The starting design is a 120-residue nanobody with no well-defined way of sitting on its target, the OCT domain of the GTPase Obg from Heliobacterium modesticaldum. Every structure here is a prediction, and every outcome is inferred from those structures rather than measured.

Target sequence: FTGKTEERFKIHRDEQGVFVVTGKEVERHVAMTDMENEESVARLQRIFDVMGVDQALRDAGCQHGDPVRIGDLDFDFIE

Starting nanobody: EVQLVESGGGLVQPGRSLTLSCAASGFTLSKYFTGWYRQAPGKQRELVAAINETMSFSIDSVRGRFTISRDNAKNSIYLQMNSLRPEDTALYYCARDGDDGDDPGGYDYWGQGTQVTVSS

Here is the predicted structure of the unmutated complex.
Amino acid sequence: FTGKTEERFKIHRDEQGVFVVTGKEVERHVAMTDMENEESVARLQRIFDVMGVDQALRDAGCQHGDPVRIGDLDFDFIE
Amino acid sequence: EVQLVESGGGLVQPGRSLTLSCAASGFTLSKYFTGWYRQAPGKQRELVAAINETMSFSIDSVRGRFTISRDNAKNSIYLQMNSLRPEDTALYYCARDGDDGDDPGGYDYWGQGTQVTVSS
């Protein structure tokens, strides 16, 4: 189990300062989300919270108003 | 007794602005994923914007025109709608994620909706 913690996703900053979250698992969840169906971004963001993406962004220095990209979706960090 | 009450809808001309409000009671809003959905006549309900403890999101068709925000002191979320277009005409709902992780449908709690009509 412990091996999954470090390889589920990675965070880096691009040249524009955007926090980019990468990894096959996070990208698969984004790709499976259909914004036109009853599924919603709420489910996606809940999955990211369970995976620890939110905490990892805080640990990487992400601050209020910073742009975050996960897959091809753009978010605004609040905390 | 979770309640969500939307307000601020109305009839406006294209290019005008409206601010929708959603007052929450029975829970602390900042601890849950909440958002705005809309449903136009003959169409499926669609997400417009959502906000949780750490991030907010809005769909591409409204990004740059609509802004979701939260006021924790008033236990409320808002949708600032600028540059309104006739295609934004819809019944707008506030919604909250469910209490348990077993909810497969996502949001468990919905308001009654507030009508936004954009017409010249």

Residues are numbered sequentially along each chain, not by an antibody scheme. Each variant is built on, and compared with, the best design so far, which I call the reference.

The first variant combines M55F in CDR2 with D97F in CDR3, and is predicted to bind just as poorly as the start. A flexible methionine and a charged aspartate both become aromatic rings, which adds hydrophobic surface. Neither design settles convincingly on the target, so there are no reliable contacts to compare, and the start remains the reference.

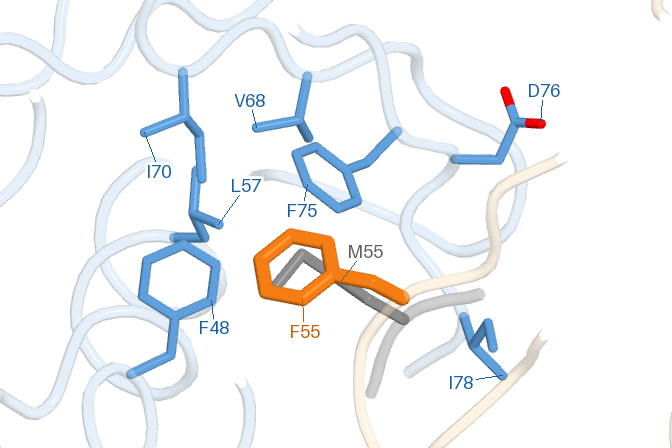
M55F, with the old side chain in gray, the new one in orange, and target residues including Phe48, Leu57, Ile70 and Phe75 in blue. Each close-up shows one of several predicted models, with close polar atoms joined by dashes; the discussion ignores those that don't recur across predictions.

D97F alone leaves predicted binding about where it was. The placement is uncertain with either residue, so trading this negative charge for a ring is not enough to define an interface. The mutation is dropped.

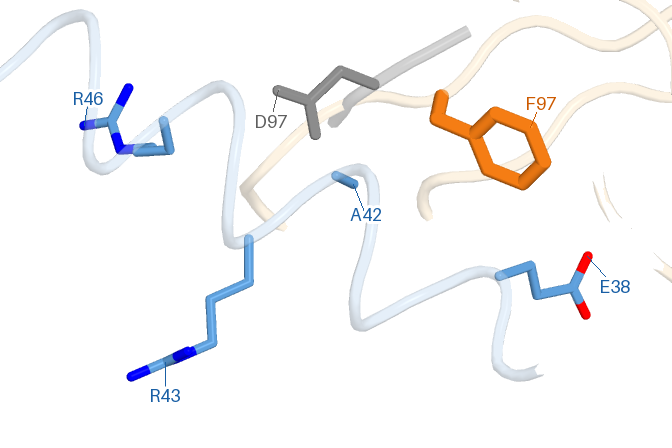
D97F with target Glu38, Ala42, Arg43 and Arg46.

G98P, also in CDR3, is computed to be neutral, leaving the design as poor as before. Proline restricts a backbone that glycine leaves free, which can help if it holds a loop in a useful shape. Here the nanobody still finds no definite position, and Gly98 stays.

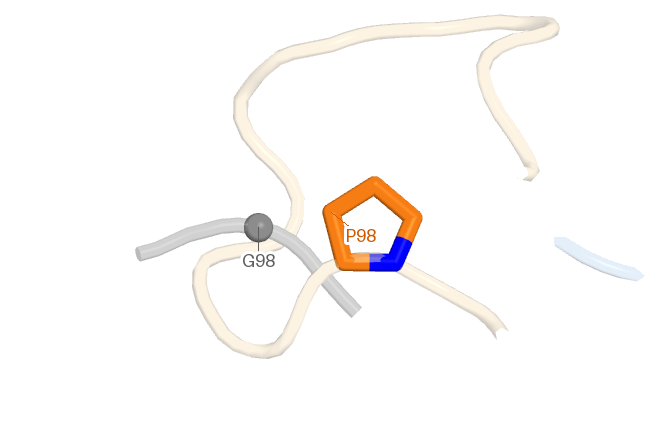
G98P, with no target residue near enough to be drawn.

N52G, in CDR2, is predicted to strengthen binding and becomes the reference. The nanobody now has a credible placement, although Gly52 itself only grazes target Gln45 and Ile78. Its neighbors do more. Binder Thr54 and Ser56 form backbone-to-backbone hydrogen bonds with target Ile78 and Asp76, respectively, while binder Met55 rests against target Phe48, Phe75 and Phe77. The arrangement resembles a strand pairing along the edge of a sheet. My inference is that removing the asparagine side chain, or gaining glycine's backbone freedom, lets CDR2 line up this way.

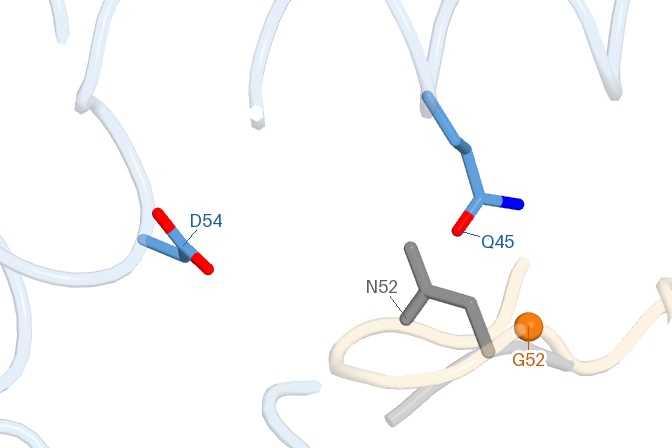
N52G with target Gln45 and Asp54.

A50M with S56L is computed to be unfavorable and is not kept. In the reference, binder Ala50 has no consistent contact with the target, and Ser56 pairs with target Asp76 through its backbone. With both enlarged, the placement becomes unreliable. The extra bulk may crowd the paired backbones, but the effect cannot be assigned to either mutation alone.

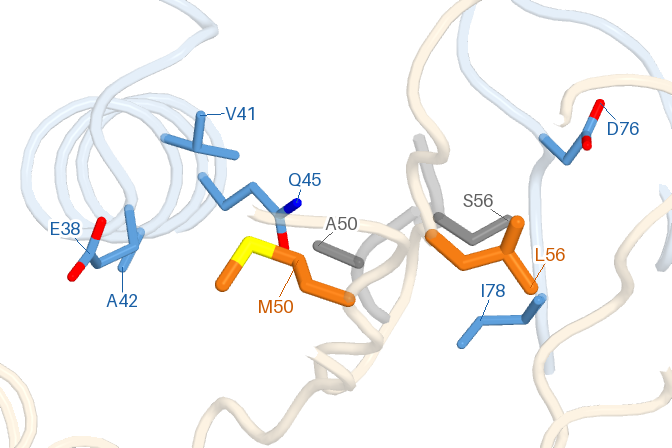
S56L and A50M with target residues including Val41, Gln45, Asp76 and Ile78.

T54G with M55R makes little difference to predicted binding. Binder Thr54 had rested against target Asp54 while pairing with Ile78, and Met55 had been among the target's phenylalanines. The variant has no dependable placement, as might be expected when a charge replaces a side chain in a hydrophobic site. The contacts do not explain why the outcome is nevertheless similar, and the reference stands.

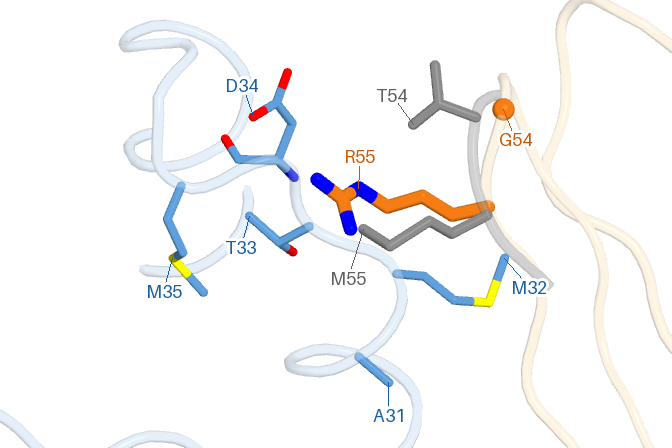
M55R and T54G, with the old binder overlaid on the new pose and target Ala31 through Met35 drawn.

M55Y is computed to be roughly neutral. Like methionine, the tyrosine touches target Phe75 and Phe77. It gives up Phe48, reaches Gln45, Asp54 and Leu57, and hydrogen bonds to both the backbone and side chain of target Asp54. Elsewhere, binder Tyr37 and Arg45 pick up target Glu39 and Glu38, respectively, while binder Phe57 loses target Met35. The added hydrogen bonds bring no clear benefit, perhaps because they only replace bonds to water. Met55 stays.

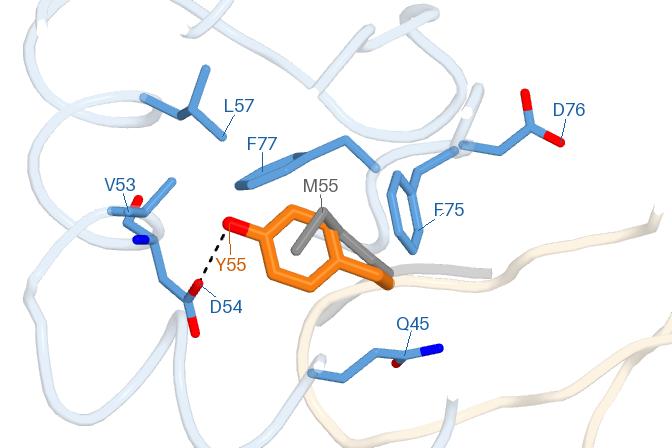
M55Y with target residues including Gln45, Asp54, Leu57, Phe75 and Phe77.

Pairing M55R with Y107R is predicted to weaken binding. The reference has Met55 on the target's aromatic patch and Tyr107, in CDR3, against target Glu38, whereas the variant cannot be placed with confidence. Arginine near a glutamate looks attractive, but no such pairing is established here. Since M55R also appeared in a neutral variant, it cannot simply take the blame. Both mutations are discarded.

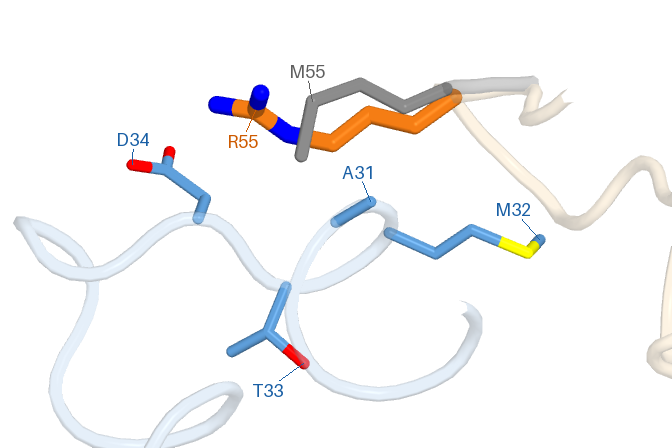
M55R, with the old binder overlaid on the new pose and target Ala31 through Asp34 drawn.

With F33L in CDR1 and S56A in CDR2, predicted binding is essentially unchanged. Binder Phe33 touched target Ala42 and Gln45, and the smaller leucine keeps only Ala42. Ala56 preserves the backbone bond to target Asp76 and adds contact with Ile78. Binder Met55 gains a backbone hydrogen bond to target Gln45 but loses Phe77, while binder Phe57 and Gly106 reach target Val41 and Glu39, respectively. Gains and losses may cancel, and the pair is not carried forward.

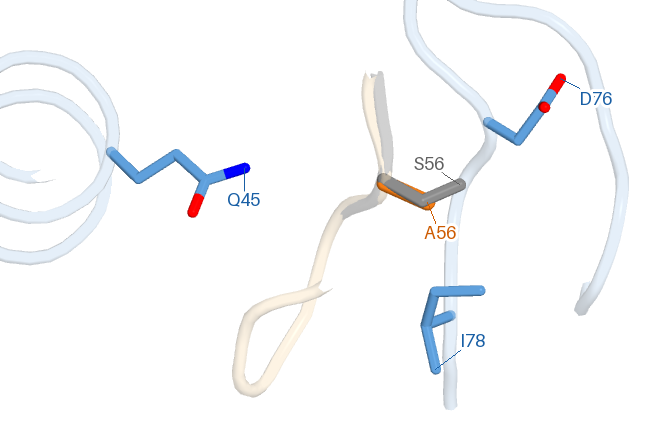
S56A with target Gln45, Asp76 and Ile78.

M55W with Y107H comes out as unfavorable in the computation and is dropped. The packing of binder Met55 on the target's phenylalanines, and of Tyr107 on target Glu38, gives way to an uncertain placement. Tryptophan may be too large for a site that accepts tyrosine, though the histidine could also be responsible.

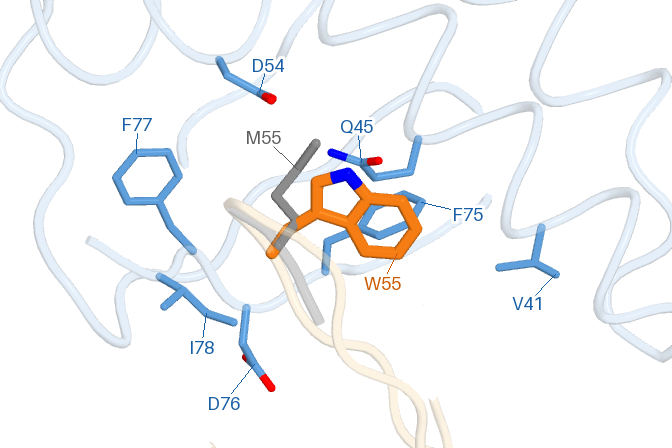
M55W with target residues including Gln45, Asp54, Phe75 and Phe77.

E53K with S56A is predicted to strengthen binding slightly, and both mutations enter the reference. Binder Glu53 only brushed target Ile78, and the lysine lightly touches Asp49, Ile78 and Glu79. It forms no salt bridge, but a positive charge plausibly suits these acidic surroundings better than a negative one. Ala56 again keeps the backbone bond to target Asp76 and packs against Ile78. Farther away, binder Arg45 gains a salt bridge to target Glu38, and binder Trp110 contacts the same glutamate. Neither mutation is tested alone, so the small gain belongs to the pair.

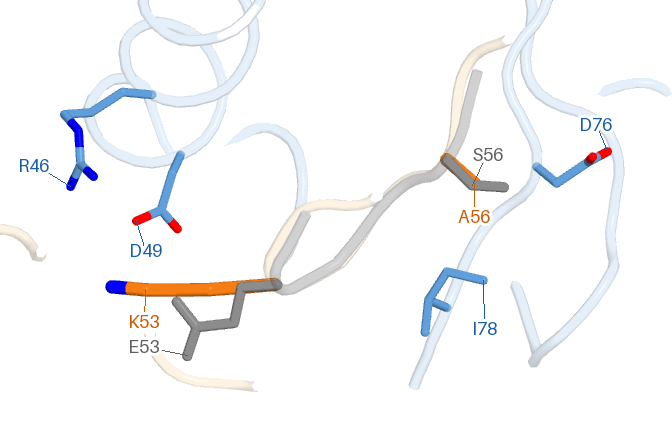
S56A and E53K with target Arg46, Asp49, Asp76 and Ile78.

F57R is computed to be strongly favorable and becomes the reference. Binder Phe57 lay against target Met35, Leu73 and Phe75. Arginine keeps Phe75, adds Val41 and forms a salt bridge with target Glu38. It probably suits this boundary between nonpolar and acidic surface because its hydrocarbon stem can pack while its tip pairs with the charge.

The nanobody also shifts. Its Tyr37 moves from target Glu38 to pack and hydrogen bond with Glu39, its Leu47 moves from target Val41 to Glu38, and its Arg45 gives up the salt bridge to Glu38. Some of the gain may come from this rearrangement.

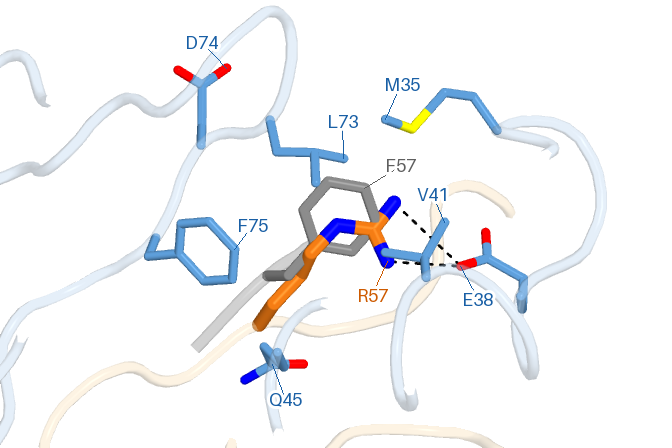
F57R with target residues including Met35, Glu38, Val41, Leu73 and Phe75.

T54G on its own has no appreciable effect on predicted binding. Glycine loses the threonine's packing against target Asp54 and Phe77 but keeps the backbone bond to Ile78. Binder Ala56 and Arg70 gain contact with target Ile78, Arg70 also bonds to the backbone of target Glu79, and binder Lys53 loses target Asp54. This suggests that the backbone matters more than the threonine side chain here. With no advantage to the swap, Thr54 stays.

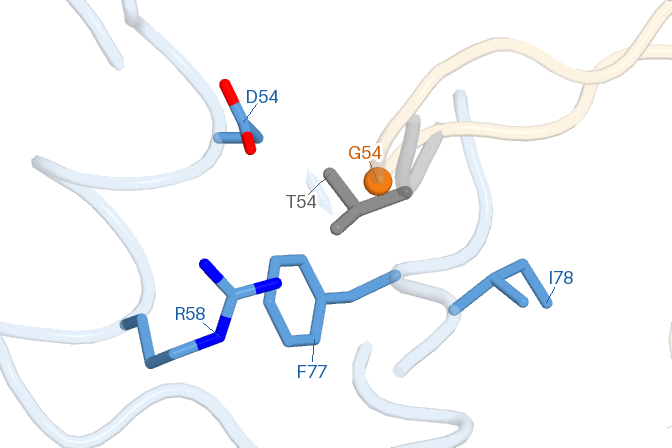
T54G with target Asp54, Arg58, Phe77 and Ile78.

F33L, now without a partner mutation, is predicted to weaken binding. In this reference, binder Phe33 spans target Ala42, Gln45 and Arg46, and leucine fails to reach Arg46. Binder Asp97 also stops packing against that arginine, although the backbone of binder Asp103 gains a hydrogen bond to it. Two framework links disappear as well: the Arg63 salt bridge to target Asp74 and the Asn72 bond to the backbone of target Glu79. The ring had no Arg46 contact to lose when F33L was tried with S56A, which may explain the different outcomes. Phe33 is retained.

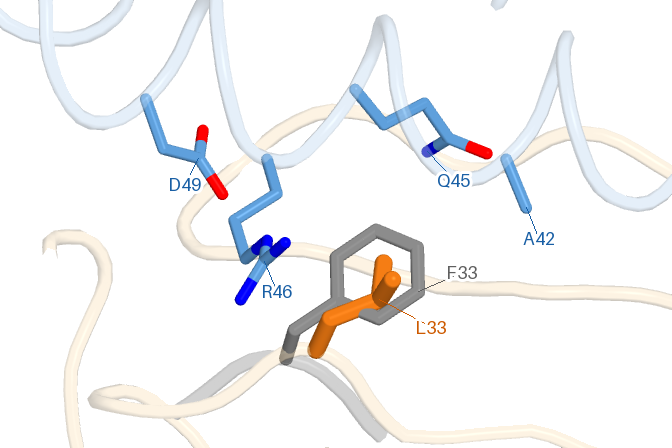
F33L with target Ala42, Gln45, Arg46 and Asp49.

For T54Y, the computed effect is strongly unfavorable. Binder Thr54 fits against target Asp54 and Phe77 while its backbone pairs with Ile78, and with tyrosine there the nanobody no longer has a trustworthy placement. Because glycine is tolerated, a likely explanation is that the large ring does not fit and disrupts the backbone pairing. The mutation is rejected.

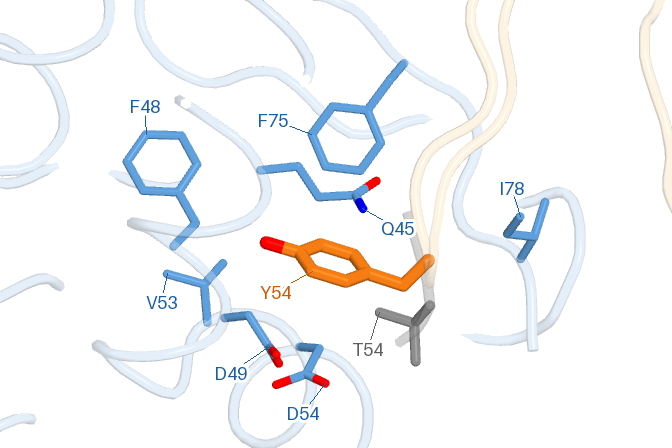
T54Y with target residues including Phe48, Asp49, Val53, Asp54 and Ile78.

The best design overall is the F57R variant, which carries N52G, E53K, S56A and F57R. It has a confidently modelled interface and is predicted to bind far better than the start.

Final nanobody: EVQLVESGGGLVQPGRSLTLSCAASGFTLSKYFTGWYRQAPGKQRELVAAIGKTMARSIDSVRGRFTISRDNAKNSIYLQMNSLRPEDTALYYCARDGDDGDDPGGYDYWGQGTQVTVSS

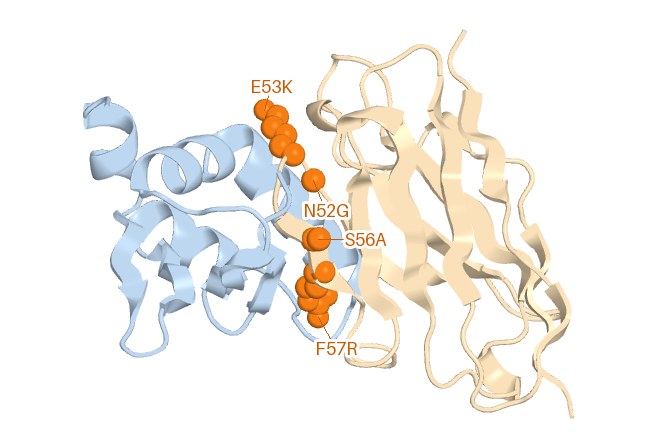
The whole final complex, with the target in pale blue, the binder in pale orange, and side chains that differ from the start as orange spheres.

Against this target, the predictions favor a CDR2 that pairs backbone to backbone with target Asp76 and Ile78, through binder positions 56 and 54. That stretch does best with small residues: glycine at 52, threonine or glycine at 54, and alanine or serine at 56. Binder position 55 suits a hydrophobic side chain. Its methionine ends up among target Phe48, Val53, Leu57, Ile70 and Phe75, and tyrosine is tolerated in an earlier reference. Position 57 favors arginine, which combines packing with a salt bridge to target Glu38, and lysine at 53 may help a little beside target Asp49 and Asp54.

Around this core, the models favor keeping the ring of binder Phe33 on the target helix, where it joins binder Asp97 and Tyr107 around target Arg46. Framework residues Tyr37, Leu47, Arg63 and Asn72 add supporting contacts. The predictions argue against a bulky ring at 54 and, in the final arrangement, leucine at 33. With less certainty about the individual mutations, they also disfavor enlarging 50 and 56 together, or putting arginine or tryptophan at 55 while replacing Tyr107.